# Substitutions in a minibinder against a ribbon-helix-helix domain-containing protein

The target is a ribbon-helix-helix domain-containing protein from Gammaproteobacteria.

Target sequence: MKKTFKTRNAELAGIGRTSFRLEDTTWTALDMLAAKRGIRWQNWASEVLATQPDAPNRTALIRAALADELMAEQIHTIAESGSVEADSHHEIIGNGYWRLNDEQLQSELDGATIVTRDSSFAAFTLLTGYKDKSYGGSPFVIIQNELRGQLHLMIAPDVD

Starting minibinder: MTERERKKRNLRRFIRIEEIIADMFVNLAESVFPDDEEMHEGALEAADRLRERIDEWEEELAE

Structure prediction before any mutation:
Amino acid sequence: MKKTFKTRNAELAGIGRTSFRLEDTTWTALDMLAAKRGIRWQNWASEVLATQPDAPNRTALIRAALADELMAEQIHTIAESGSVEADSHHEIIGNGYWRLNDEQLQSELDGATIVTRDSSFAAFTLLTGYKDKSYGGSPFVIIQNELRGQLHLMIAPDVD
Amino acid sequence: MTERERKKRNLRRFIRIEEIIADMFVNLAESVFPDDEEMHEGALEAADRLRERIDEWEEELAE
Repeated sequence: MKKTFKTRNAELAGIGRTSFRLEDTTWTALDMLAAKRGIRWQNWASEVLATQPDAPNRTALIRAALADELMAEQIHTIAESGSVEADSHHEIIGNGYWRLNDEQLQSELDGATIVTRDSSFAAFTLLTGYKDKSYGGSPFVIIQNELRGQLHLMIAPDVD
Repeated sequence: MTERERKKRNLRRFIRIEEIIADMFVNLAESVFPDDEEMHEGALEAADRLRERIDEWEEELAE
């Protein structure tokens, strides 16, 4: 079966007339994401482009934002179905610690030991470590997503 | 539980989480960007880097 790329043209609020060439599966994923939010793909795209109005490659920004949002959605689903429901995980993650702003992220890192730092191809960076200055402290994983509102997700799978 | 035993248990949990995230990258590459070479290969490379680290951690567990 041949793979297909398609071009969509649209007048985007705050941007003007724009076109994007993406493959069919990417358009399907984008349409589904927008539908879950109750908006059209054009509205979603306008929001993304507004975050970086000077981006030199608008299509690349759209692809990266889509990847980031799809990854964040999957991680959120896992947090709801697993670690978040464990009593000890609720205390470590706290009331919304899996969704940290920059200030909250810095606070968590100040007392921590970072073991690994791994950049993804999109805007994700994975940080693994311990919540104290020893390897005996509580473990955590932080998933930094810097593209959309600097959302950071903290996952602490267990404390003992 | 000893400090050594606690560290090994924590390492197994890191492995579990990173395996899940690696699988998410593969799914992204195969389902959303199957022919977009830049995005496809980038997502698979991210998954490979996580699995490489998992292999290192599994070697540490065997010690």

All structures and outcomes here are computed predictions, not measurements.

## Lys7 to Glu, Glu18 to Tyr, Met24 to Ile

Together, these binder substitutions are predicted to boost binding, and the candidate becomes the current lead. All lie in helix 1. Where Glu18 made only marginal contact, Tyr18 hydrogen-bonds to target Asp118 and rests against Leu126 and Thr128, a mixed surface that plausibly suits a hydroxyl-bearing ring. Ile24 keeps target Met71, Gln74 and Ile75 but loses Ile78. Position 7 has no lasting contact before or after.

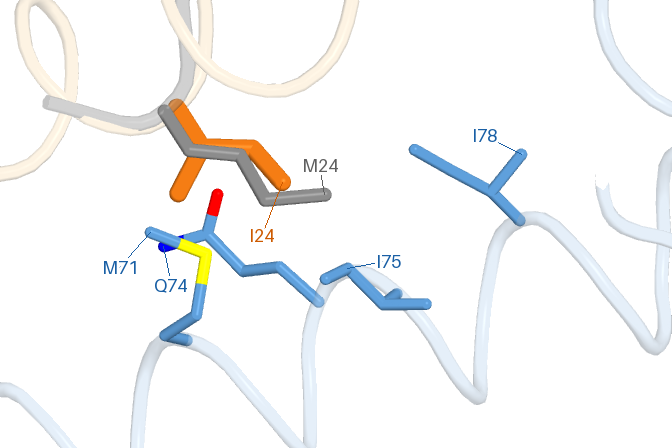
Met24 (gray) to Ile (orange), with target Met71, Gln74, Ile75 and Ile78 in blue. In every panel, a dashed line is a polar contact in that particular model; the discussion ignores those that don't recur across predictions.

## Ile24 to His, Ala43 to Val

Predicted binding is reduced. His24 trades isoleucine's partners for target Ile78, suggesting that a polar ring fits this largely nonpolar patch poorly. In helix 2, position 43 switches from target Phe121 to Met71.

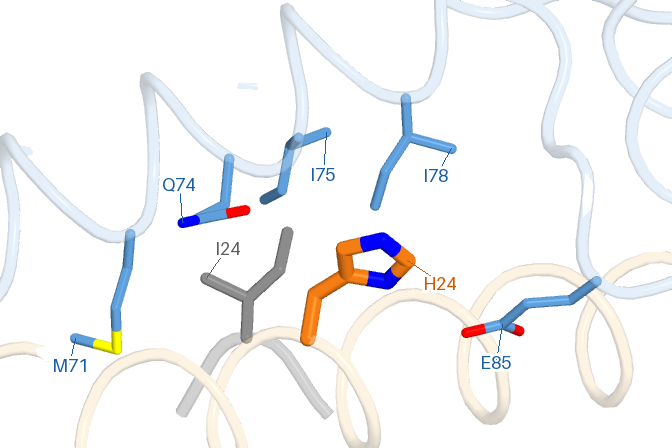
Ile24 to His, beside target Met71, Gln74, Ile75 and Ile78.

## Ile24 to Lys, Asp36 to Trp

The modelled interaction gets much weaker. Lys24 hydrogen-bonds to target Thr77 but leaves Met71 and Ile75. In the binder's loop, Trp36 lies against target Arg63 without aspartate's salt bridge. Either loss could be costly.

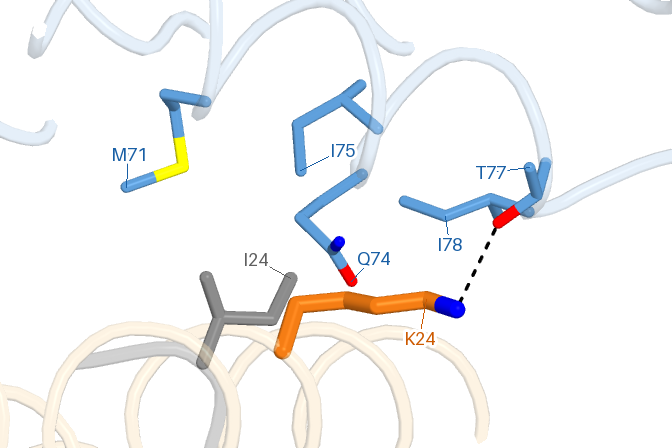
Ile24 to Lys, with target Met71, Gln74, Ile75 and Thr77.

## Met39 to Leu, Arg53 to Gln

This helix 2 pair is predicted to be severely damaging. Branched Leu39 retains target Arg63 but misses Phe121 and Ala122, which the longer methionine reached. Neutral Gln53 gives up a salt bridge to target Asp118.

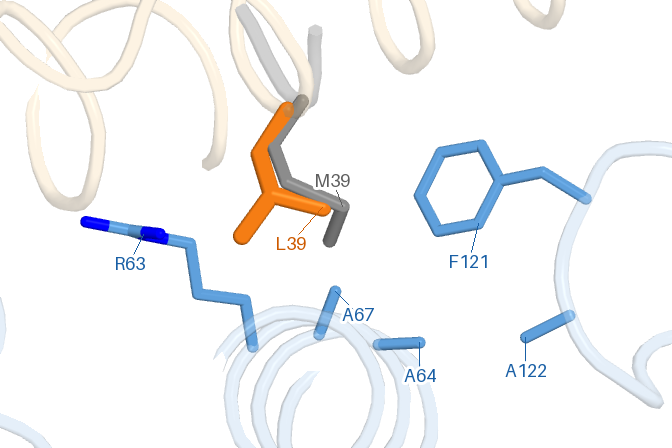
Met39 to Leu, near target Arg63, Phe121 and Ala122.

## Arg16 to Leu, Phe33 to Leu

The candidate is far inferior by the score. Position 16 still touches target Ile92, but loop position 33 moves from target Thr26 and Arg63 to Leu70. Binder Val32 loses its backbone hydrogen bonds to target Thr25 and Thr26, so the ring may help seat this turn.

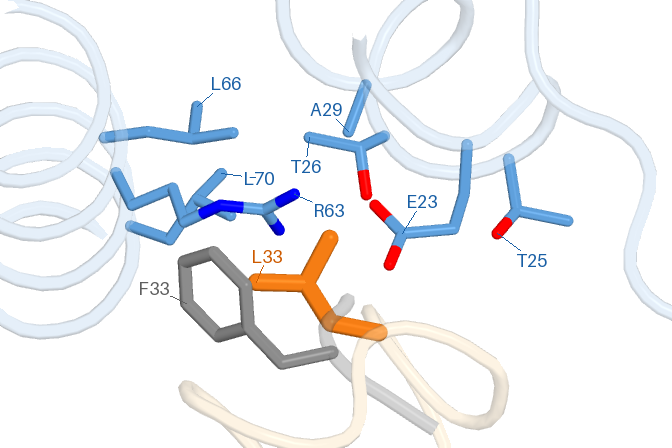
Phe33 to Leu, among target Thr25, Thr26, Arg63 and Leu70.

## Asn10 to Leu, Ile24 to Asn

Predicted binding is sharply reduced. Leu10 adds contacts with target Tyr130 and Tyr135, whereas Asn24 keeps only target Met71. Polarity at position 24 is again a plausible liability.

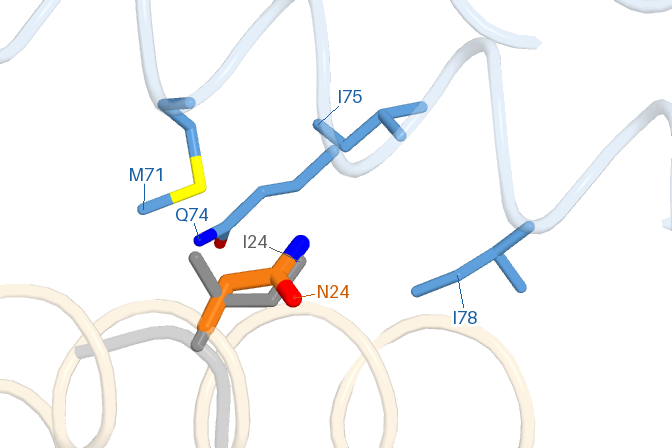
Ile24 to Asn, facing target Met71, Gln74 and Ile75.

## Arg9 to Tyr, Ile20 to Glu, Asn27 to Ser

These substitutions are predicted to diminish binding. Tyr9 replaces a salt bridge to target Asp160 with a hydrogen bond to Asp158. Glu20 leaves target His89 and Ile93, bringing a charge beside nonpolar Ile78, and the shorter Ser27 drops a hydrogen bond to target Gln74.

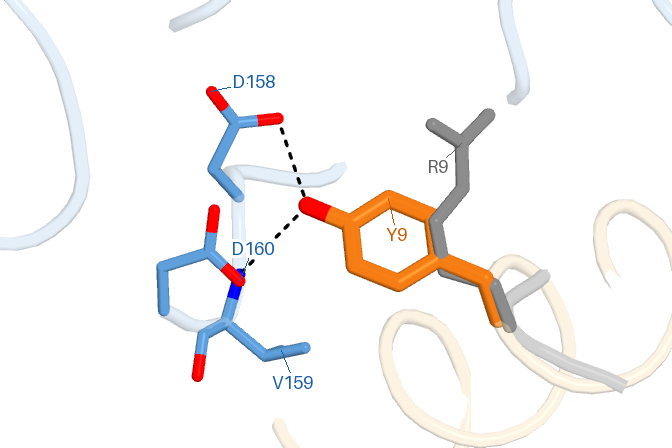
Arg9 to Tyr, alongside target Asp158, Val159 and Asp160.

## Ile21 to Val, Ala43 to Leu, Arg49 to Leu

The trio is predicted to be tolerated, but is not carried forward. Val21 keeps target Leu126 and loses Ile143, while Leu43 leaves target Phe121. Leu49 meets target Asp118 and Ser119 where arginine only grazed the surface, perhaps compensating.

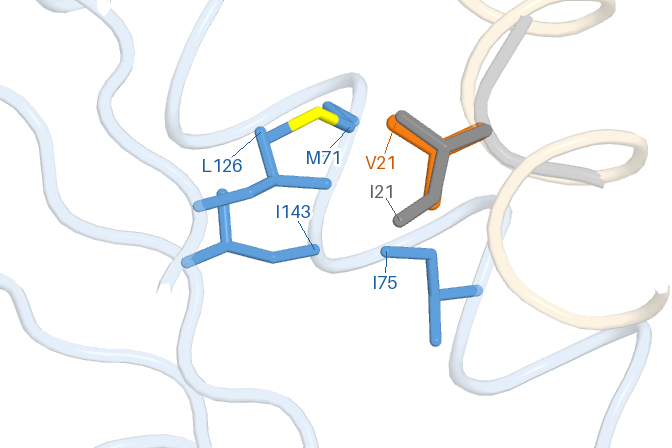
Ile21 to Val, with target Leu126 and Ile143.

## Arg13 to Gln, Phe33 to Ile, Asp36 to Gly

The modelled interaction gets weaker. Gln13 forfeits a salt bridge to target Asp158, and Gly36 one to target Arg63. Ile33 loses the ring's packing against target Thr26 and Arg63. Binder Glu37 now pairs with that arginine, which may limit the harm.

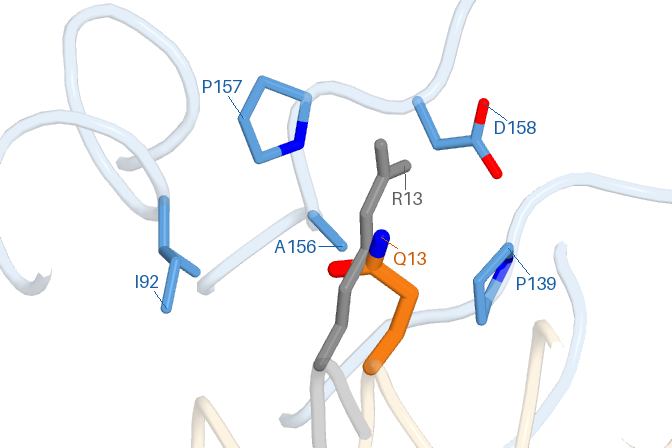
Arg13 to Gln, near target Ile92, Pro139 and Asp158.

## Ile24 to Ala, Asn27 to Tyr, Leu50 to Met

By the score, this candidate is inferior to the current lead. Small Ala24 no longer reaches target Ile75, and Tyr27 touches target Gln74 without asparagine's hydrogen bond. Met50 preserves contact with target Leu126, making it a less likely cause.

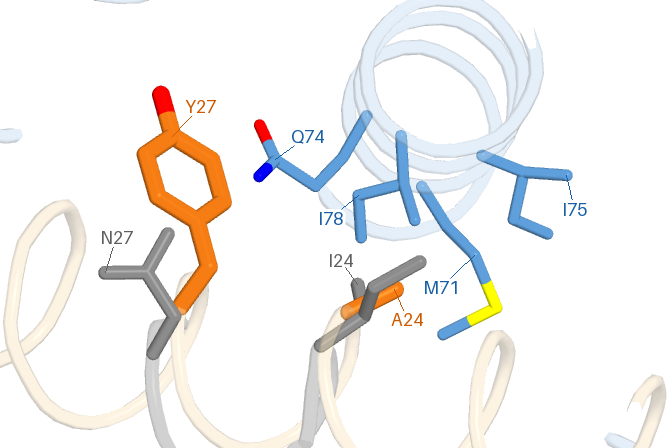
Ile24 to Ala and Asn27 to Tyr, opposite target Met71, Gln74 and Ile75.

## Arg9 to Met, Phe14 to Tyr, Tyr18 to Val

The combination is predicted to be damaging. Tyr14 gains hydrogen bonds to the target backbone at Gly129 and Phe140, but Met9 and Val18 disengage. Losing their predecessors' contacts with target Asp160, Asp118, Leu126 and Thr128 may outweigh that gain.

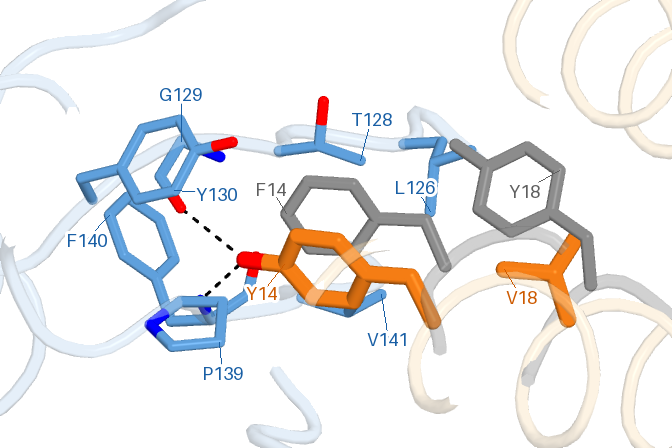
Phe14 to Tyr and Tyr18 to Val, with target Leu126, Thr128, Gly129 and Phe140.

## Asn27 to His, Arg53 to Gln

Predicted binding is reduced. His27 stays against target Gln74 but loses the hydrogen bond, and Gln53 releases target Thr116 and Asp118. Each substitution removes a specific polar pairing, so their effects cannot be separated.

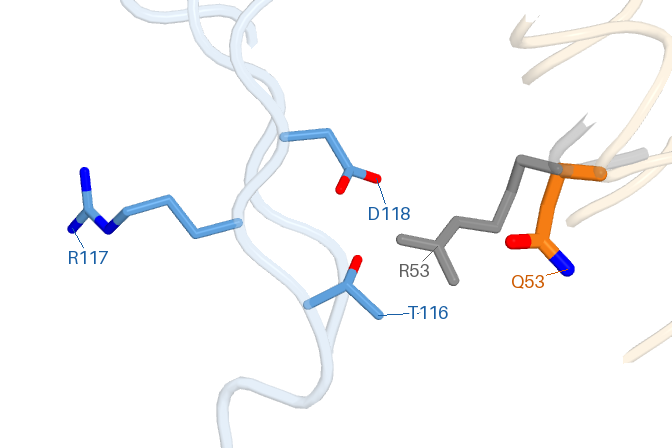
Arg53 to Gln, beside target Thr116, Arg117 and Asp118.

## Val32 to Ser, Asp36 to Met

This pair is predicted to diminish binding greatly, and the binder shifts position. At the end of helix 1, Ser32 loses valine's backbone hydrogen bonds and its fit against target Thr26, Ala29 and Leu70. Uncharged Met36 finds target Thr26 and Leu66 but cannot form the salt bridge to Arg63.

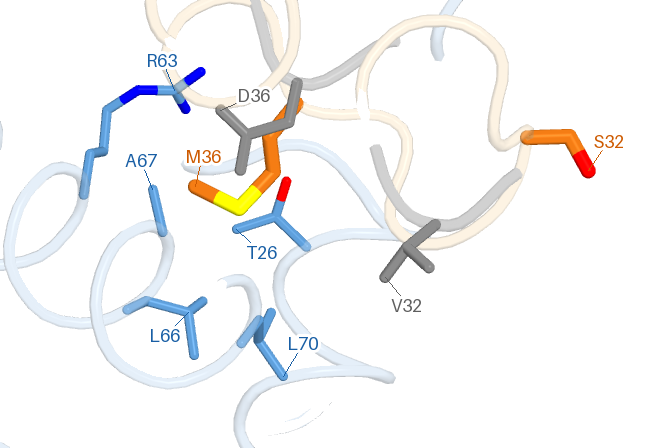
Val32 to Ser and Asp36 to Met near target Thr26, Arg63 and Leu70, with the old binder overlaid on the new pose.

## Asn10 to Arg, Phe33 to Gln, Leu50 to Tyr

The candidate is far inferior by the score and cannot be placed reliably, so its contacts are unknown. In the current lead, Asn10 meets target Pro139, Phe33 meets target Thr26 and Arg63, and Leu50 meets target Leu126. Added bulk or polarity could disturb any of these sites.

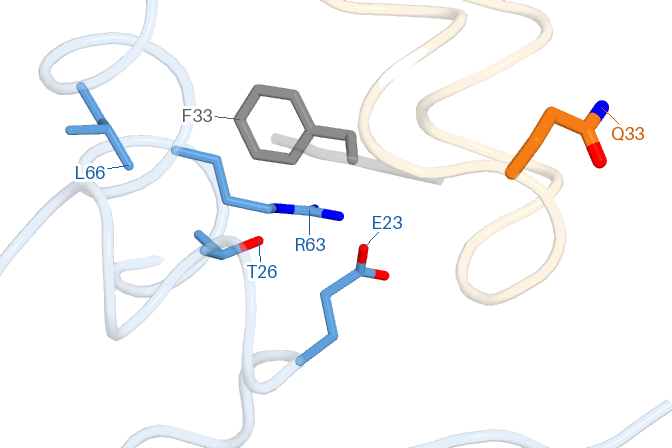
Phe33 to Gln, overlaid on the earlier pose near target Thr26 and Arg63.

## Ile17 to Gln, Ile21 to Arg

Predicted binding is greatly reduced, and no dependable arrangement emerges. In the current lead, Ile17 contacts target Ile92 and Val141, and Ile21 contacts target Leu126 and Ile143. Burying polar or charged groups against these hydrocarbon side chains is probably expensive.

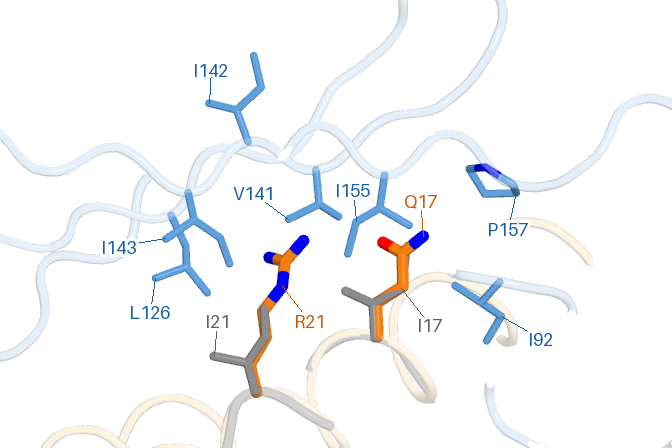
Ile17 to Gln and Ile21 to Arg, superimposed on the earlier pose beside target Ile92, Leu126, Val141 and Ile143.

## Ile20 to Tyr, Leu28 to Tyr

The modelled interaction gets weaker. Tyr20 adds target Ile78, while Tyr28 spreads beyond target Leu70 and hydrogen-bonds to the Ala67 backbone. However, binder Ile24 loses target Met71, and binder Val32 loses backbone hydrogen bonds. The rings may gain contacts at their neighbours' expense.

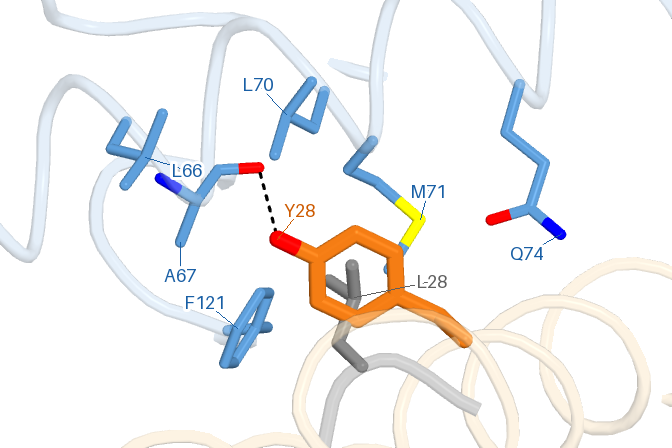
Leu28 to Tyr, among target Ala67, Leu70, Met71 and Phe121.

## Ser31 to Asn, Ala43 to Leu

The pair is predicted to be advantageous, and this candidate becomes the current lead. Position 31 only brushes target Thr25 either way. Leu43 contacts target Ala122 instead of Phe121, which binder Phe25 and Met39 also release. These contacts do not explain the gain, and Leu43 appeared earlier in a neutral combination.

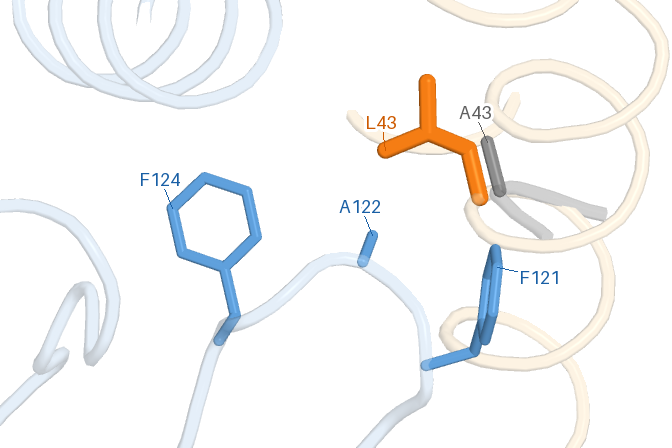
Ala43 to Leu, beside target Phe121, Ala122 and Phe124.

## Ile21 to Val, Phe33 to Tyr

Predicted binding is essentially unchanged, and the current lead stands. Val21 keeps target Ile143 but loses Met71 and Leu126, and Tyr33 keeps target Arg63 but loses Thr26. The binder shifts, breaking its Tyr18 hydrogen bond while its Asn10 gains one to the backbone of target Gly137. Retaining an aromatic ring at 33 may explain the tolerance.

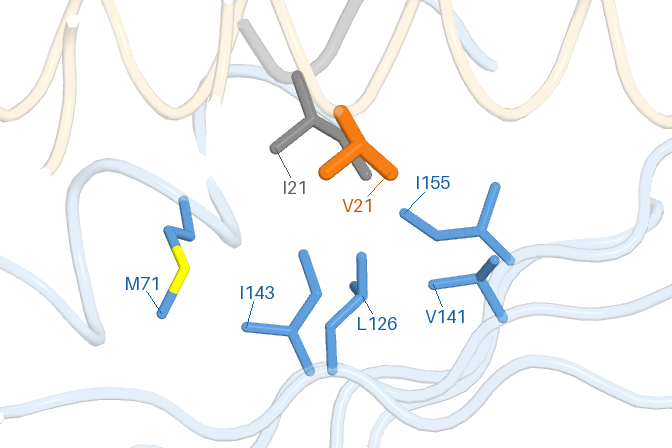
Ile21 to Val, near target Met71, Leu126 and Ile143.

## Ile24 to Ser, Phe33 to Asp

These substitutions are predicted to be highly damaging, leaving the binder's placement uncertain. Small polar groups replace side chains that covered target Met71 and Gln74, and target Thr26 and Arg63, respectively. Any attraction between aspartate and that arginine seems insufficient to compensate.

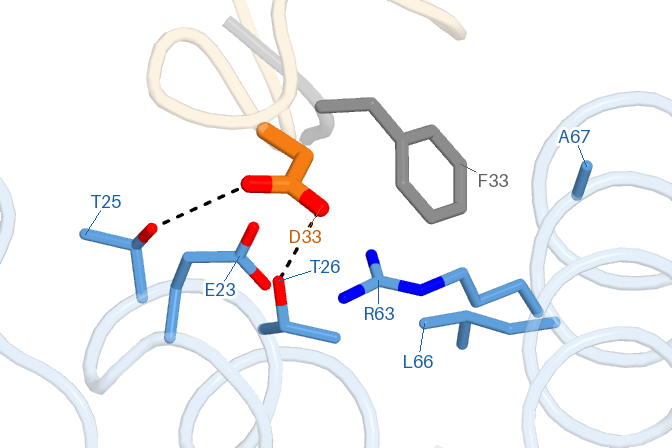
Phe33 to Asp, with target Glu23, Thr26 and Arg63.

## What the target wants from a binder

Best design overall: MTEREREKRNLRRFIRIYEIIADIFVNLAENVFPDDEEMHEGLLEAADRLRERIDEWEEELAE

It carries Lys7 to Glu, Glu18 to Tyr, Met24 to Ile, Ser31 to Asn and Ala43 to Leu. Its predicted binding is much improved over the start, and its interface is modelled with confidence.

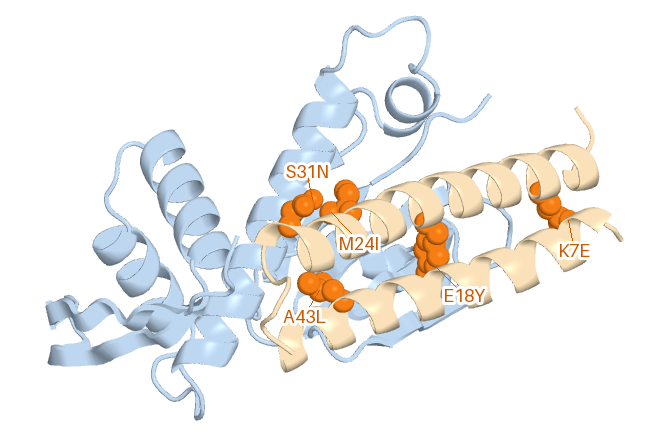
The final complex, with the target pale blue, the binder pale orange and substituted side chains as orange spheres.

No substitution was tested alone, so individual preferences are inferred. The predictions favor a nonpolar face on binder helix 1. Phe14, Ile17 and Ile21 cover the target's strands, while Ile20, Ile24, Leu28 and Val32 meet its helices. They also favor an aromatic ring at binder position 33, against target Arg63, with Met39 nearby.

Around this core, the favored binder-to-target polar pairs are Arg9 with Asp160, Tyr18 and Arg53 with Asp118, Asn27 with Gln74, and Asp36 with Arg63, along with backbone hydrogen bonds at binder Val32.

The predictions disfavor polar or charged side chains at binder positions 17, 21, 24 and 32, nonaromatic ones at 33, paired tyrosines at 20 and 28, and loss of the salt bridges at 9, 36 and 53.